The target was the outer-membrane lipoprotein LolB from Verrucomicrobiota.

Target sequence: MNRTISCSSSSSSSCSSSFPPGFDRGRRTRRRIALFVSLTLFSLTSCQTLRHKFASPEPDWQSKIGQLQYRGPKTSLIGEVLVRYSKQGDFELTFSKGPGVVLLTIRQDEKFVRVSGPLARGSWSGPPNETPARLRGWVSLRELILRSKDQPLIHQTLGPDRFTFAF

Starting minibinder sequence: GMVEKFFFFLRFAIEQFRRWRRFVRRREGEEEDDEEEREELKEFLRDDLKLFLELYYGEMSEEDIREAIRRFEELLESL

Folding the sequences together gives this model.
């Protein structure tokens, strides 16, 4: 018997409705509140978060401060961005409305990403290739910025997200 | 309080937007109508209000929300 509960979750493993955002079912579903297979993938990603260590920042990291104008499908934001990176590809980005209001923080290296803050709707961590669709533009910024180190103006459209940096 | 935090949020956006417009004008020689710039700035500010409320309305009283909106409208008119 399986519970009516089980049956009523559409796709009871991948169901359902509901709840934790950022769950995509293979193809691009519009709802992030999905179940089972998505929950399993989140669990694996969460375990990696507990064990991954990012390199500590060193004095030889480069720092850039500037402005970011973000235009997404539902909102447009302008604020301050601080970027730090190493020659080894360690990367940190903080997007804020000044020192008191941090909107989003990214820490990333070649193998792992951690994104947090209100714009991320909580936090997410995992390998870059498992990035939820809502965060793909943000996670792509590492490679964009690392290859554009000498440019004072960087403009990039990534799906529904548009980013313009002025360093 | 929360109303003060909101207005810091907005004034920072205004300052950054104006710096950005000066930067673009100098680099690219772009000229834009001042009215178009004001409307673009207001678009960012309206989106900032939406974002702030999505993030913090559960920490605001109804009185704080009304005060924030009232002062927001005054700010838009002053631009």
């Amino acid at each position: 018997m399986n519970r009516t509960i089980s049956c009523s979750s559409s796709s009871s493993s991948s169901c359902s409705s509901s709840f934790p955002p950022g769950f995509d079912r293979g193809r691009r579903t519009r709802r992030r509140i999905a179940l089972f297979v998505s929950l399993t993938l989140f669990s694996l990603t969460s375990c990696q978060t507990l064990r991954h260590k990012f390199a500590s920042p060193e004095p030889d990291w480069q720092s850039k401060i500037g402005q970011l104008q973000y235009r997404g499908p539902k909102t447009s934001l302008i604020g301050e961005v601080l970027v730090r990176y190493s020659k080894q590809g360690d990367f940190e980005l903080t997007f804020s409305k000044g020192p008191g209001v941090v909107l989003l923080t990214i820490r990333q290296d070649e193998k792992f990403v951690r994104v947090s803050g209100p714009l991320a709707r909580g936090s997410w961590s995992g390998p870059p290739n498992e990035t939820p669709a809502r965060l793909r533009g943000w996670v792509s910024l590492r490679e964009l910025i690392l290859r554009s180190k000498d440019q004072p103006l960087i403009h990039q459209t990534l799906g529904p997200d548009r980013f313009t940096f002025a360093f | 309080g929360m109303v003060e935090k909101f207005f810091f949020f907005l004034r920072f956006a205004i300052e950054q937007f104006r710096r950005w417009r000066r930067f673009v004008r100098r680099r690219e020689g772009e000229e834009e109508d001042d009215e178009e710039e004001r409307e673009e700035l207001k678009e960012f500010l309206r989106d900032d209000l939406k974002l702030f409320l999505e993030l913090y309305y559960g920490e605001m009283s109804e009185e704080d929300i009304r005060e924030a909106i009232r002062r927001f409208e005054e700010l838009l008119e002053s631009l």

All structures and outcomes here came from computational predictions of the binding interface, and none was measured.

The first candidate, p.Phe44Leu + p.Leu51Val, came out far behind the starting design in the prediction. On the binder's second helix, Phe44 had rested against target Gln69, Arg71, Ser76, Leu77 and Ile78, and Leu51 against target Leu77 and Leu119. With both side chains made smaller, the binder could not be placed reliably. Loss of hydrophobic cover around target Leu77 was a plausible cause, though the two swaps could not be judged separately.

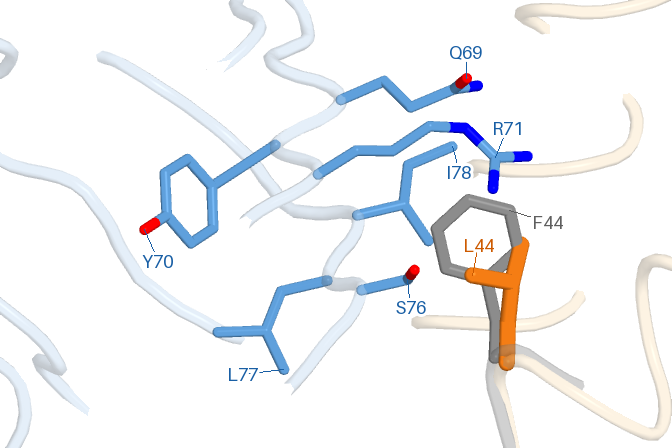
Binder p.Phe44Leu, overlaid on the earlier pose near target Gln69, Arg71, Leu77 and Ile78, with the old side chain gray, the new one orange and target residues blue. Only one of the repeated predictions is pictured each time, with dashes for its possible hydrogen bonds; a bond that most other predictions lack is treated as absent in the text.

The swap p.Trp20Phe, on the first helix, was predicted to be advantageous. Binder Trp20 had lain against target Ile78, Leu153, Thr164 and Ala166. Phenylalanine gave up Leu153, kept the rest and added target Gln67 and Gln69, with a hydrogen bond from its backbone to Gln67. Binder Arg19 also came to rest on Gln67. The smaller ring probably let the helix settle better against the target's strands. This candidate became the incumbent, the design on which further swaps were made.

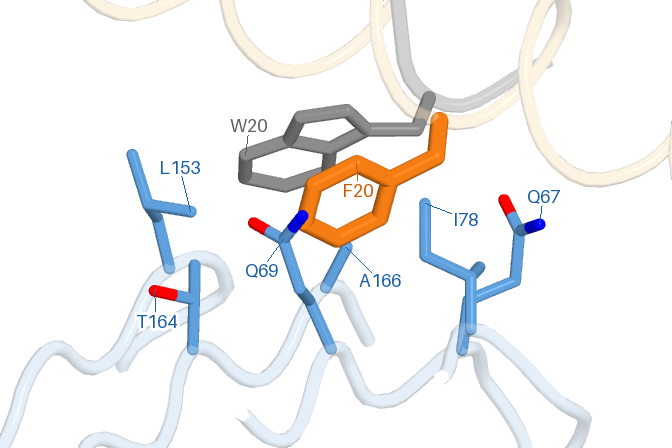
Binder p.Trp20Phe with target Gln67, Gln69, Ile78, Leu153, Thr164 and Ala166.

At the same position, p.Phe20Leu was expected to reduce affinity. Leucine retained only target Gln69, losing the packing on Gln67, Ile78, Thr164 and Ala166 as well as the backbone hydrogen bond. Hydrophobicity alone seemed insufficient here, since a short, branched side chain could not span the surface that the flat ring had covered. Phe20 stayed.

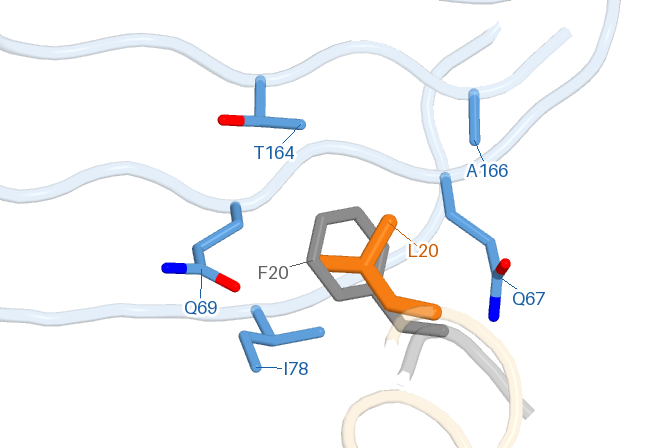
Binder p.Phe20Leu with target Gln67, Gln69, Ile78, Thr164 and Ala166.

With p.Phe23Ile, the design fell behind the incumbent in the prediction. Binder Phe23 had covered target Pro152, Leu153 and Ala166, whereas isoleucine only grazed Gln67 and Ala166. A new hydrogen bond from binder Arg27 to the backbone of target Pro152 apparently did not repay the loss of a ring on this nonpolar patch, and the swap was dropped.

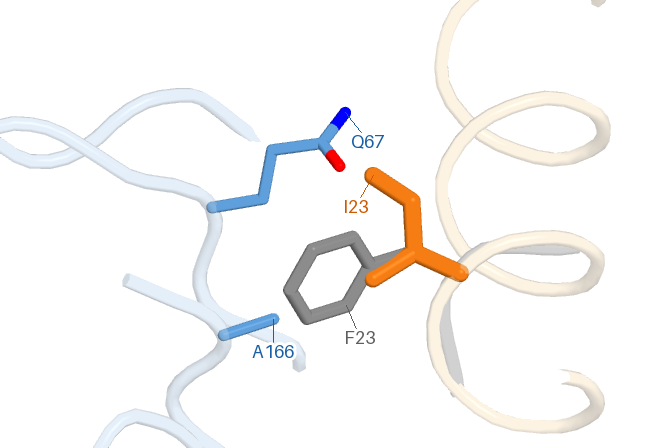
Binder p.Phe23Ile near target Gln67 and Ala166, with the old binder overlaid on the new pose.

The next candidate, p.Gln16Glu, was expected to enhance affinity greatly. Binder Gln16 had sat against target Gly79 and hydrogen-bonded through its backbone to target Gln67. Glutamate kept that bond and added a salt bridge to target Lys97 and a hydrogen bond to the backbone of target Gly98. Elsewhere, binder Phe8 gained contact with target Pro99. A carboxylate, similar in size to the amide but able to pair with lysine, seemed to outweigh both the like charge of nearby target Glu80 and the loss of a salt bridge between binder Glu40 and target Arg71. The incumbent now carried Glu16 and Phe20.

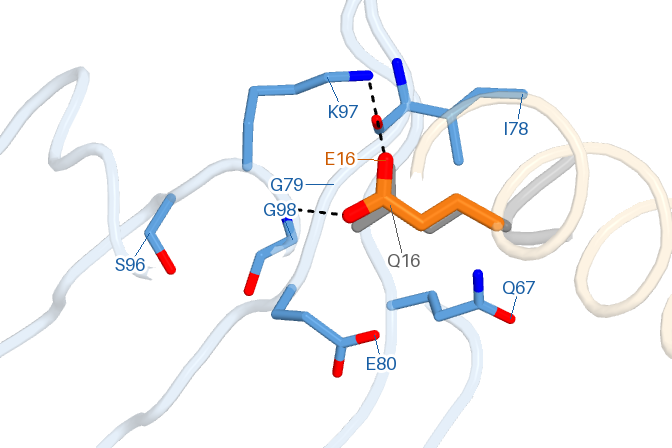
Binder p.Gln16Glu with target Gln67, Gly79, Glu80, Lys97 and Gly98.

One helical turn along, p.Arg19Ile was predicted to be damaging. Binder Arg19 had packed and hydrogen-bonded with target Gln67 and formed a salt bridge with target Glu80. Isoleucine, lacking both reach and polar groups, merely brushed Gln67. Binder Glu16 also lost its bond to target Gly98, and binder Leu51 left target Leu77. Gains on the second helix, including the restored bridge from Glu40 to target Arg71, evidently fell short, and the incumbent stood.

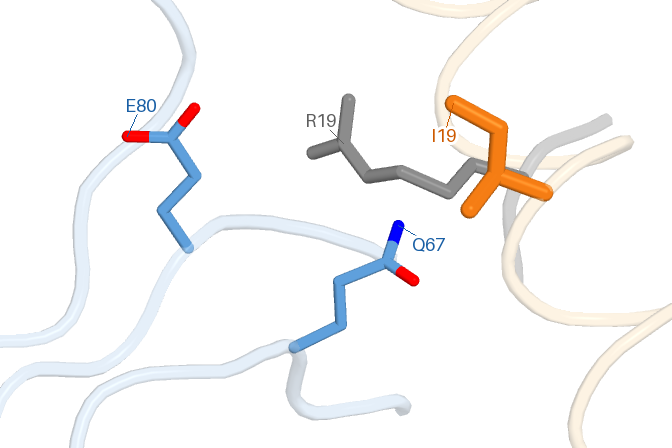
Binder p.Arg19Ile with target Gln67 and Glu80.

The prediction put p.Glu28Lys + p.Phe44Lys far behind the incumbent. Binder Glu28 had leaned on target Leu153, and binder Phe44 on target Leu77 and Ile78. The candidate had no dependable bound arrangement from which to read new contacts. Putting a charge in place of a ring on that hydrophobic surface was likely costly, but the charge reversal at position 28 could also have contributed. Neither swap was kept.

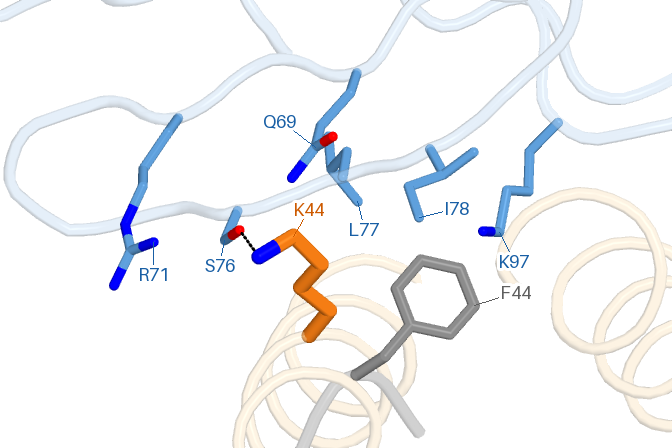
Binder p.Phe44Lys with target Gln69, Arg71, Ser76, Leu77, Ile78 and Lys97.

For p.Phe23Ile + p.Leu55Val, a large reduction in affinity was expected. Binder Ile23 again slipped off target Pro152 and Leu153, while the shorter Val55 lost the contact that leucine had made with target Pro118. Binder Arg27 found the backbones of target Pro152 and Phe167, but binder Phe8 and Phe12 left target Pro99, and Glu16 lost its bond to target Gly98. The setback exceeded that of p.Phe23Ile alone, which suggested a role for Leu55, although the incumbent had changed in between. The pair was discarded.

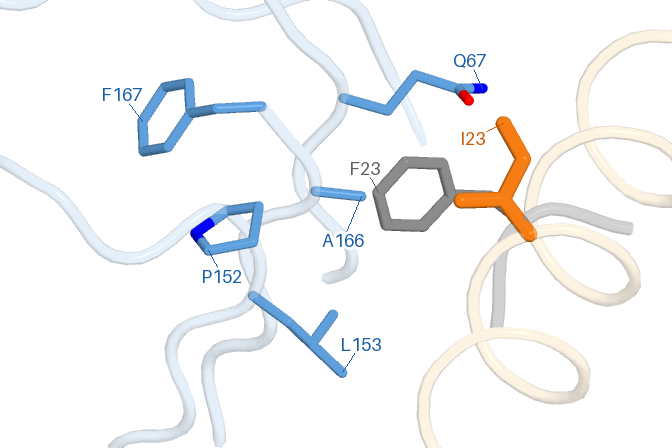
Binder p.Phe23Ile with target Gln67, Pro152, Leu153, Ala166 and Phe167.

The swap p.Arg19Ala came out behind in the prediction. Alanine made only glancing contact with target Gln67 and could supply neither arginine's hydrogen bond to it nor the salt bridge to target Glu80. As with isoleucine, binder Glu16 and Leu51 lost their links to target Gly98 and Leu77, while binder Glu40 regained target Arg71. Similar results from a small and a bulky replacement pointed to the missing arginine more than to crowding. Arg19 was retained.

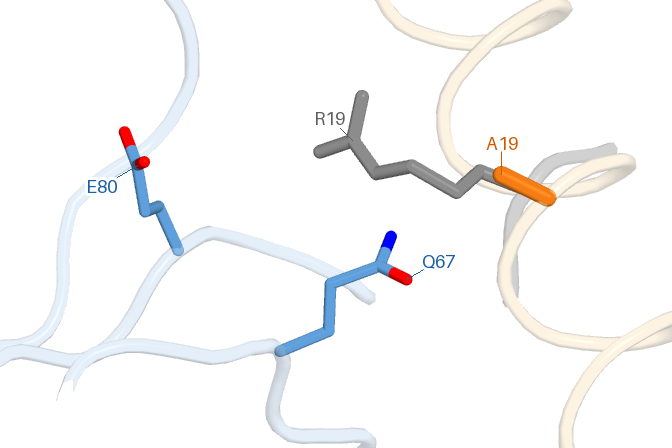
Binder p.Arg19Ala with target Gln67 and Glu80.

Together, p.Glu16Thr + p.Phe23Leu were predicted to be severely damaging. Binder Thr16 rested on target Gly79 without glutamate's bonds to Gln67, Lys97 and Gly98, and binder Leu23 scarcely reached target Ala166. The binder shifted, moving off target Pro99 and forming salt bridges from its Glu40 and Glu43 to target Arg71. Both swaps removed contacts that had looked useful, so neither could take the blame alone, and the incumbent remained.

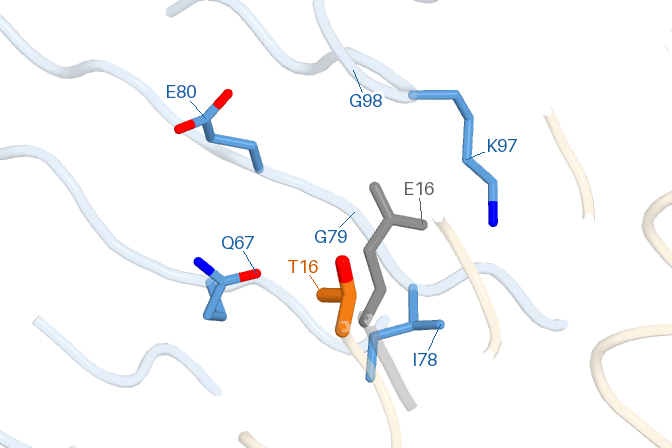
Binder p.Glu16Thr with target Gln67, Gly79, Lys97 and Gly98.

The candidate p.Phe8Glu + p.Asp47Ser came out ahead in the prediction. Binder Phe8 had touched target Pro99, whereas Glu8 made no lasting contact. Binder Ser47 kept aspartate's hydrogen bond to the backbone of target Ser76 and also nestled against that residue. Binder Glu40 and Glu43 gained salt bridges to target Arg71, and Glu43 a hydrogen bond to Ser76, although binder Arg19 lost its hydrogen bond to target Gln67. A small, neutral serine may have helped this acidic stretch of helix sit closer, but neither swap was tried alone. Both passed into the new incumbent.

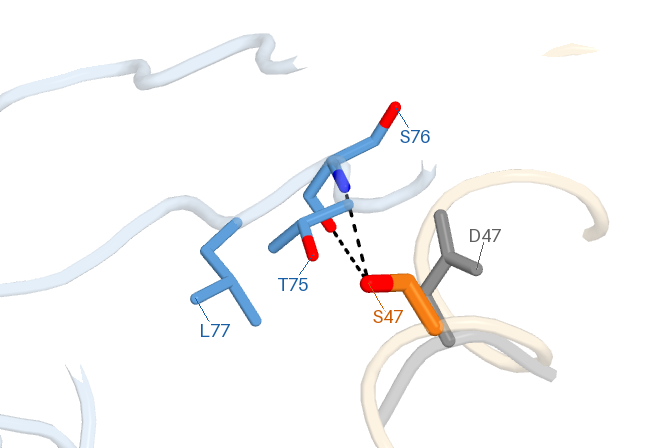
Binder p.Asp47Ser with target Thr75, Ser76 and Leu77.

On that background, p.Glu16Ile + p.Arg19Thr was expected to reduce affinity sharply. Binder Ile16 lay against target Gln67, Ile78 and Gly79 but made none of glutamate's polar bonds, and binder Thr19 lost arginine's contact with Gln67. Binder Phe12 moved from target Pro99 to Glu80 and Lys97. Nonpolar packing seemed a poor substitute for the salt bridge to Lys97, though the share due to position 19 was unresolved. Neither swap went forward.

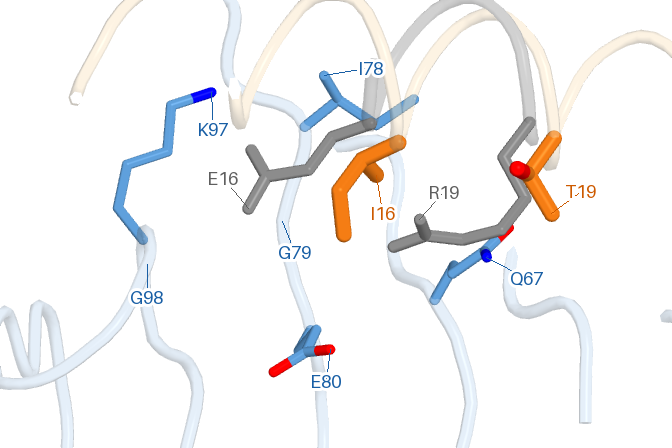
Binder p.Glu16Ile + p.Arg19Thr with target Gln67, Ile78, Gly79, Glu80, Lys97 and Gly98.

The pair p.Glu16Arg + p.Glu28Gln finished far behind the incumbent in the prediction. Binder Arg16 formed a salt bridge with target Glu80 in place of the bonds to target Lys97 and Gly98. Binder Glu28 had packed against target Leu153 and hydrogen-bonded to His155, and glutamine only skimmed both. Binder Phe12 also left target Pro99, and binder Phe20 gained Leu153 but lost target Ile78 and its bond to Gln67. Pairing with Glu80 may have drawn the first helix out of position, although the swaps were not separated. The incumbent was unchanged.

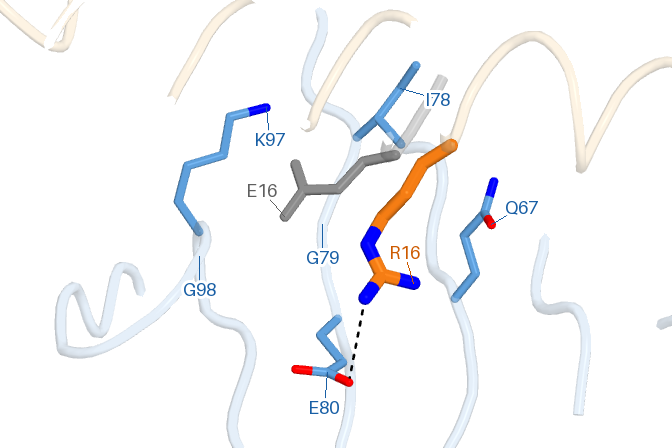
Binder p.Glu16Arg with target Gln67, Ile78, Glu80, Lys97 and Gly98.

Nearer the start of the first helix, p.Phe12His was predicted to be tolerated, with no clear gain or loss. Histidine lay against target Gly98 and Pro99 just as phenylalanine had. This loop appeared to accept a smaller, more polar ring as long as it offered a flat face. The incumbent kept Phe12.

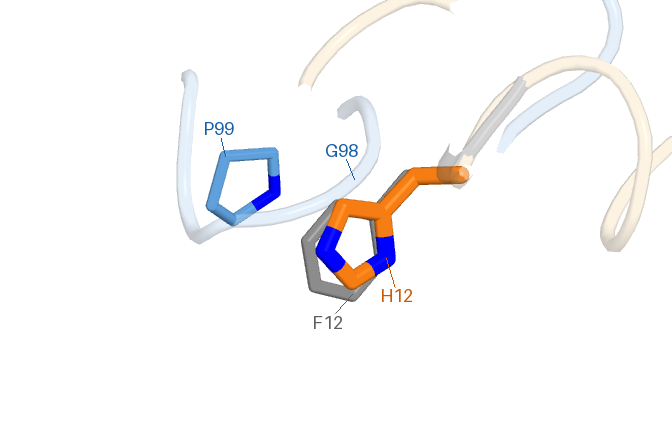
Binder p.Phe12His with target Gly98 and Pro99.

The swap p.Phe12Tyr came out about level with the incumbent in the prediction. Tyrosine also covered target Gly98 and Pro99, and its hydroxyl added no new bond to the target. This supported the inference that the ring mattered more here than its polarity. Phe12 again stayed.

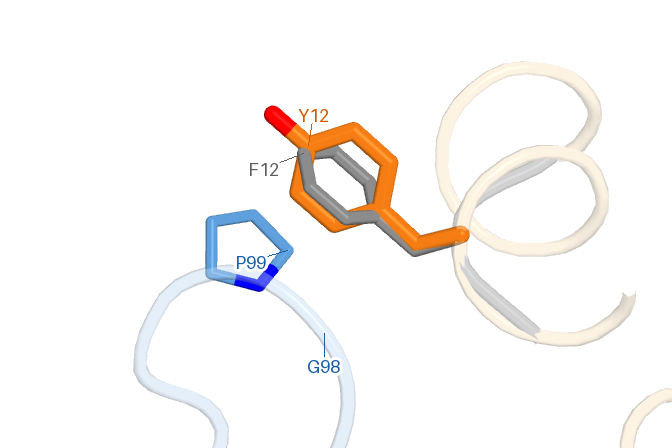
Binder p.Phe12Tyr with target Gly98 and Pro99.

In combination, p.Phe20Thr + p.Phe44Tyr were predicted to be highly damaging. Binder Thr20 hydrogen-bonded to target Gln67 and touched Gln69 but no longer reached Ile78, Thr164 or Ala166. Binder Tyr44 held on to target Ser76, Leu77 and Ile78 while losing Gln69 and Arg71. Binder Glu16 also lost its bonds to target Lys97 and Gly98. Removing the ring at position 20 probably contributed, given the result with leucine, but the effect of Tyr44 alone remained unknown. Both phenylalanines were retained.

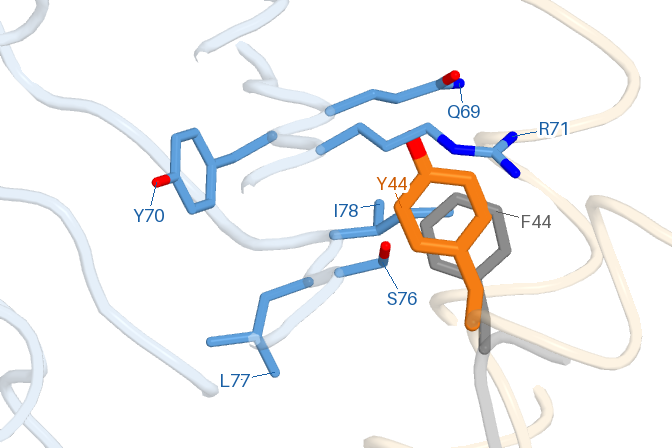
Binder p.Phe44Tyr with target Gln69, Arg71, Ser76, Leu77 and Ile78.

With p.Phe20Tyr, affinity was expected to fall steeply. Binder Phe20 had fitted among target Gln67, Gln69, Ile78, Thr164 and Ala166, but the tyrosine candidate yielded no trustworthy placement, so its contacts could not explain the result. The added hydroxyl may have lacked room or a hydrogen-bonding partner at the tip of the ring. Overall size was an unlikely explanation, since the larger tryptophan had been accommodated. The swap was rejected.

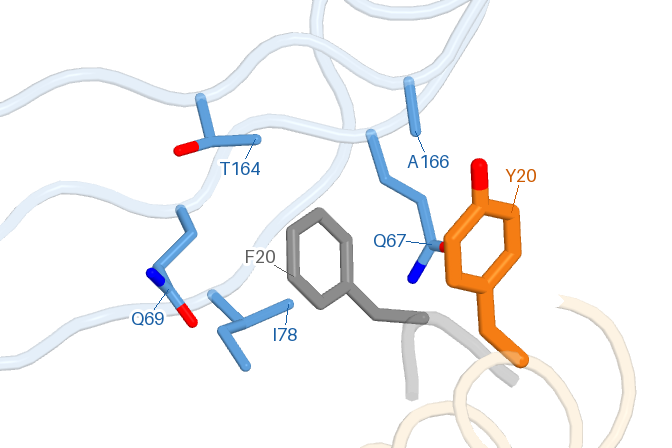
Binder p.Phe20Tyr, overlaid on the earlier pose near target Gln67, Gln69, Ile78, Thr164 and Ala166.

The best design overall carried p.Phe8Glu + p.Gln16Glu + p.Trp20Phe + p.Asp47Ser. It came out far ahead of the start in the prediction, with a confidently modelled interface.

Final sequence: GMVEKFFEFLRFAIEEFRRFRRFVRRREGEEEDDEEEREELKEFLRSDLKLFLELYYGEMSEEDIREAIRRFEELLESL

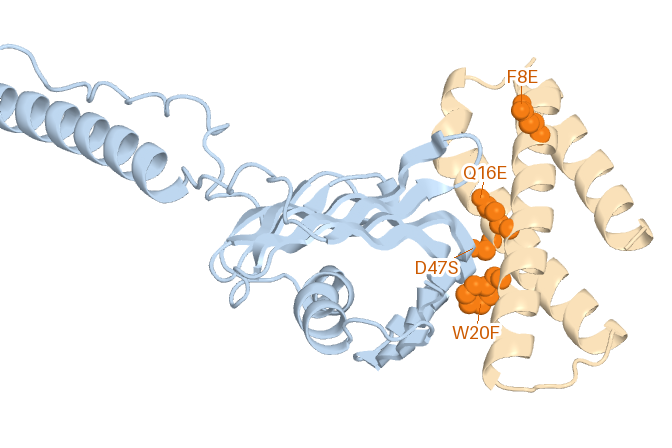
The whole final complex, with the target pale blue, the binder pale orange and the side chains that differ from the start shown as orange spheres.

Against LolB, the predictions favored a binder that laid aromatic rings across the target's strands and flanked them with matched charges. Binder position 20 did best as phenylalanine, reaching from target Gln67 and Gln69 to Ile78, Thr164 and Ala166. Phenylalanine also suited position 23, over target Pro152 and Leu153, and apparently position 44, over target Leu77 and Ile78, although that position was only changed in paired swaps. The largest single gain came from glutamate at binder position 16, facing target Lys97 and the Gly98 backbone, and arginine was preferred at position 19, beside target Gln67.

On the second helix, the favored design had Glu40 and Glu43 paired with target Arg71, Asp48 with target Lys97, and leucines at positions 51 and 55 on nonpolar surface. Its Ser47, against target Ser76, was favored jointly with Glu8. Binder position 12 was permissive, accepting phenylalanine, histidine or tyrosine. The predictions argued against leucine or tyrosine at position 20, aliphatic residues at 23 and nonpolar replacements for Arg19. On the weaker evidence of paired swaps, they also disfavored a positive charge at 16 or 44, replacing Glu28, and shortening the hydrophobic side chains at 44, 51 and 55.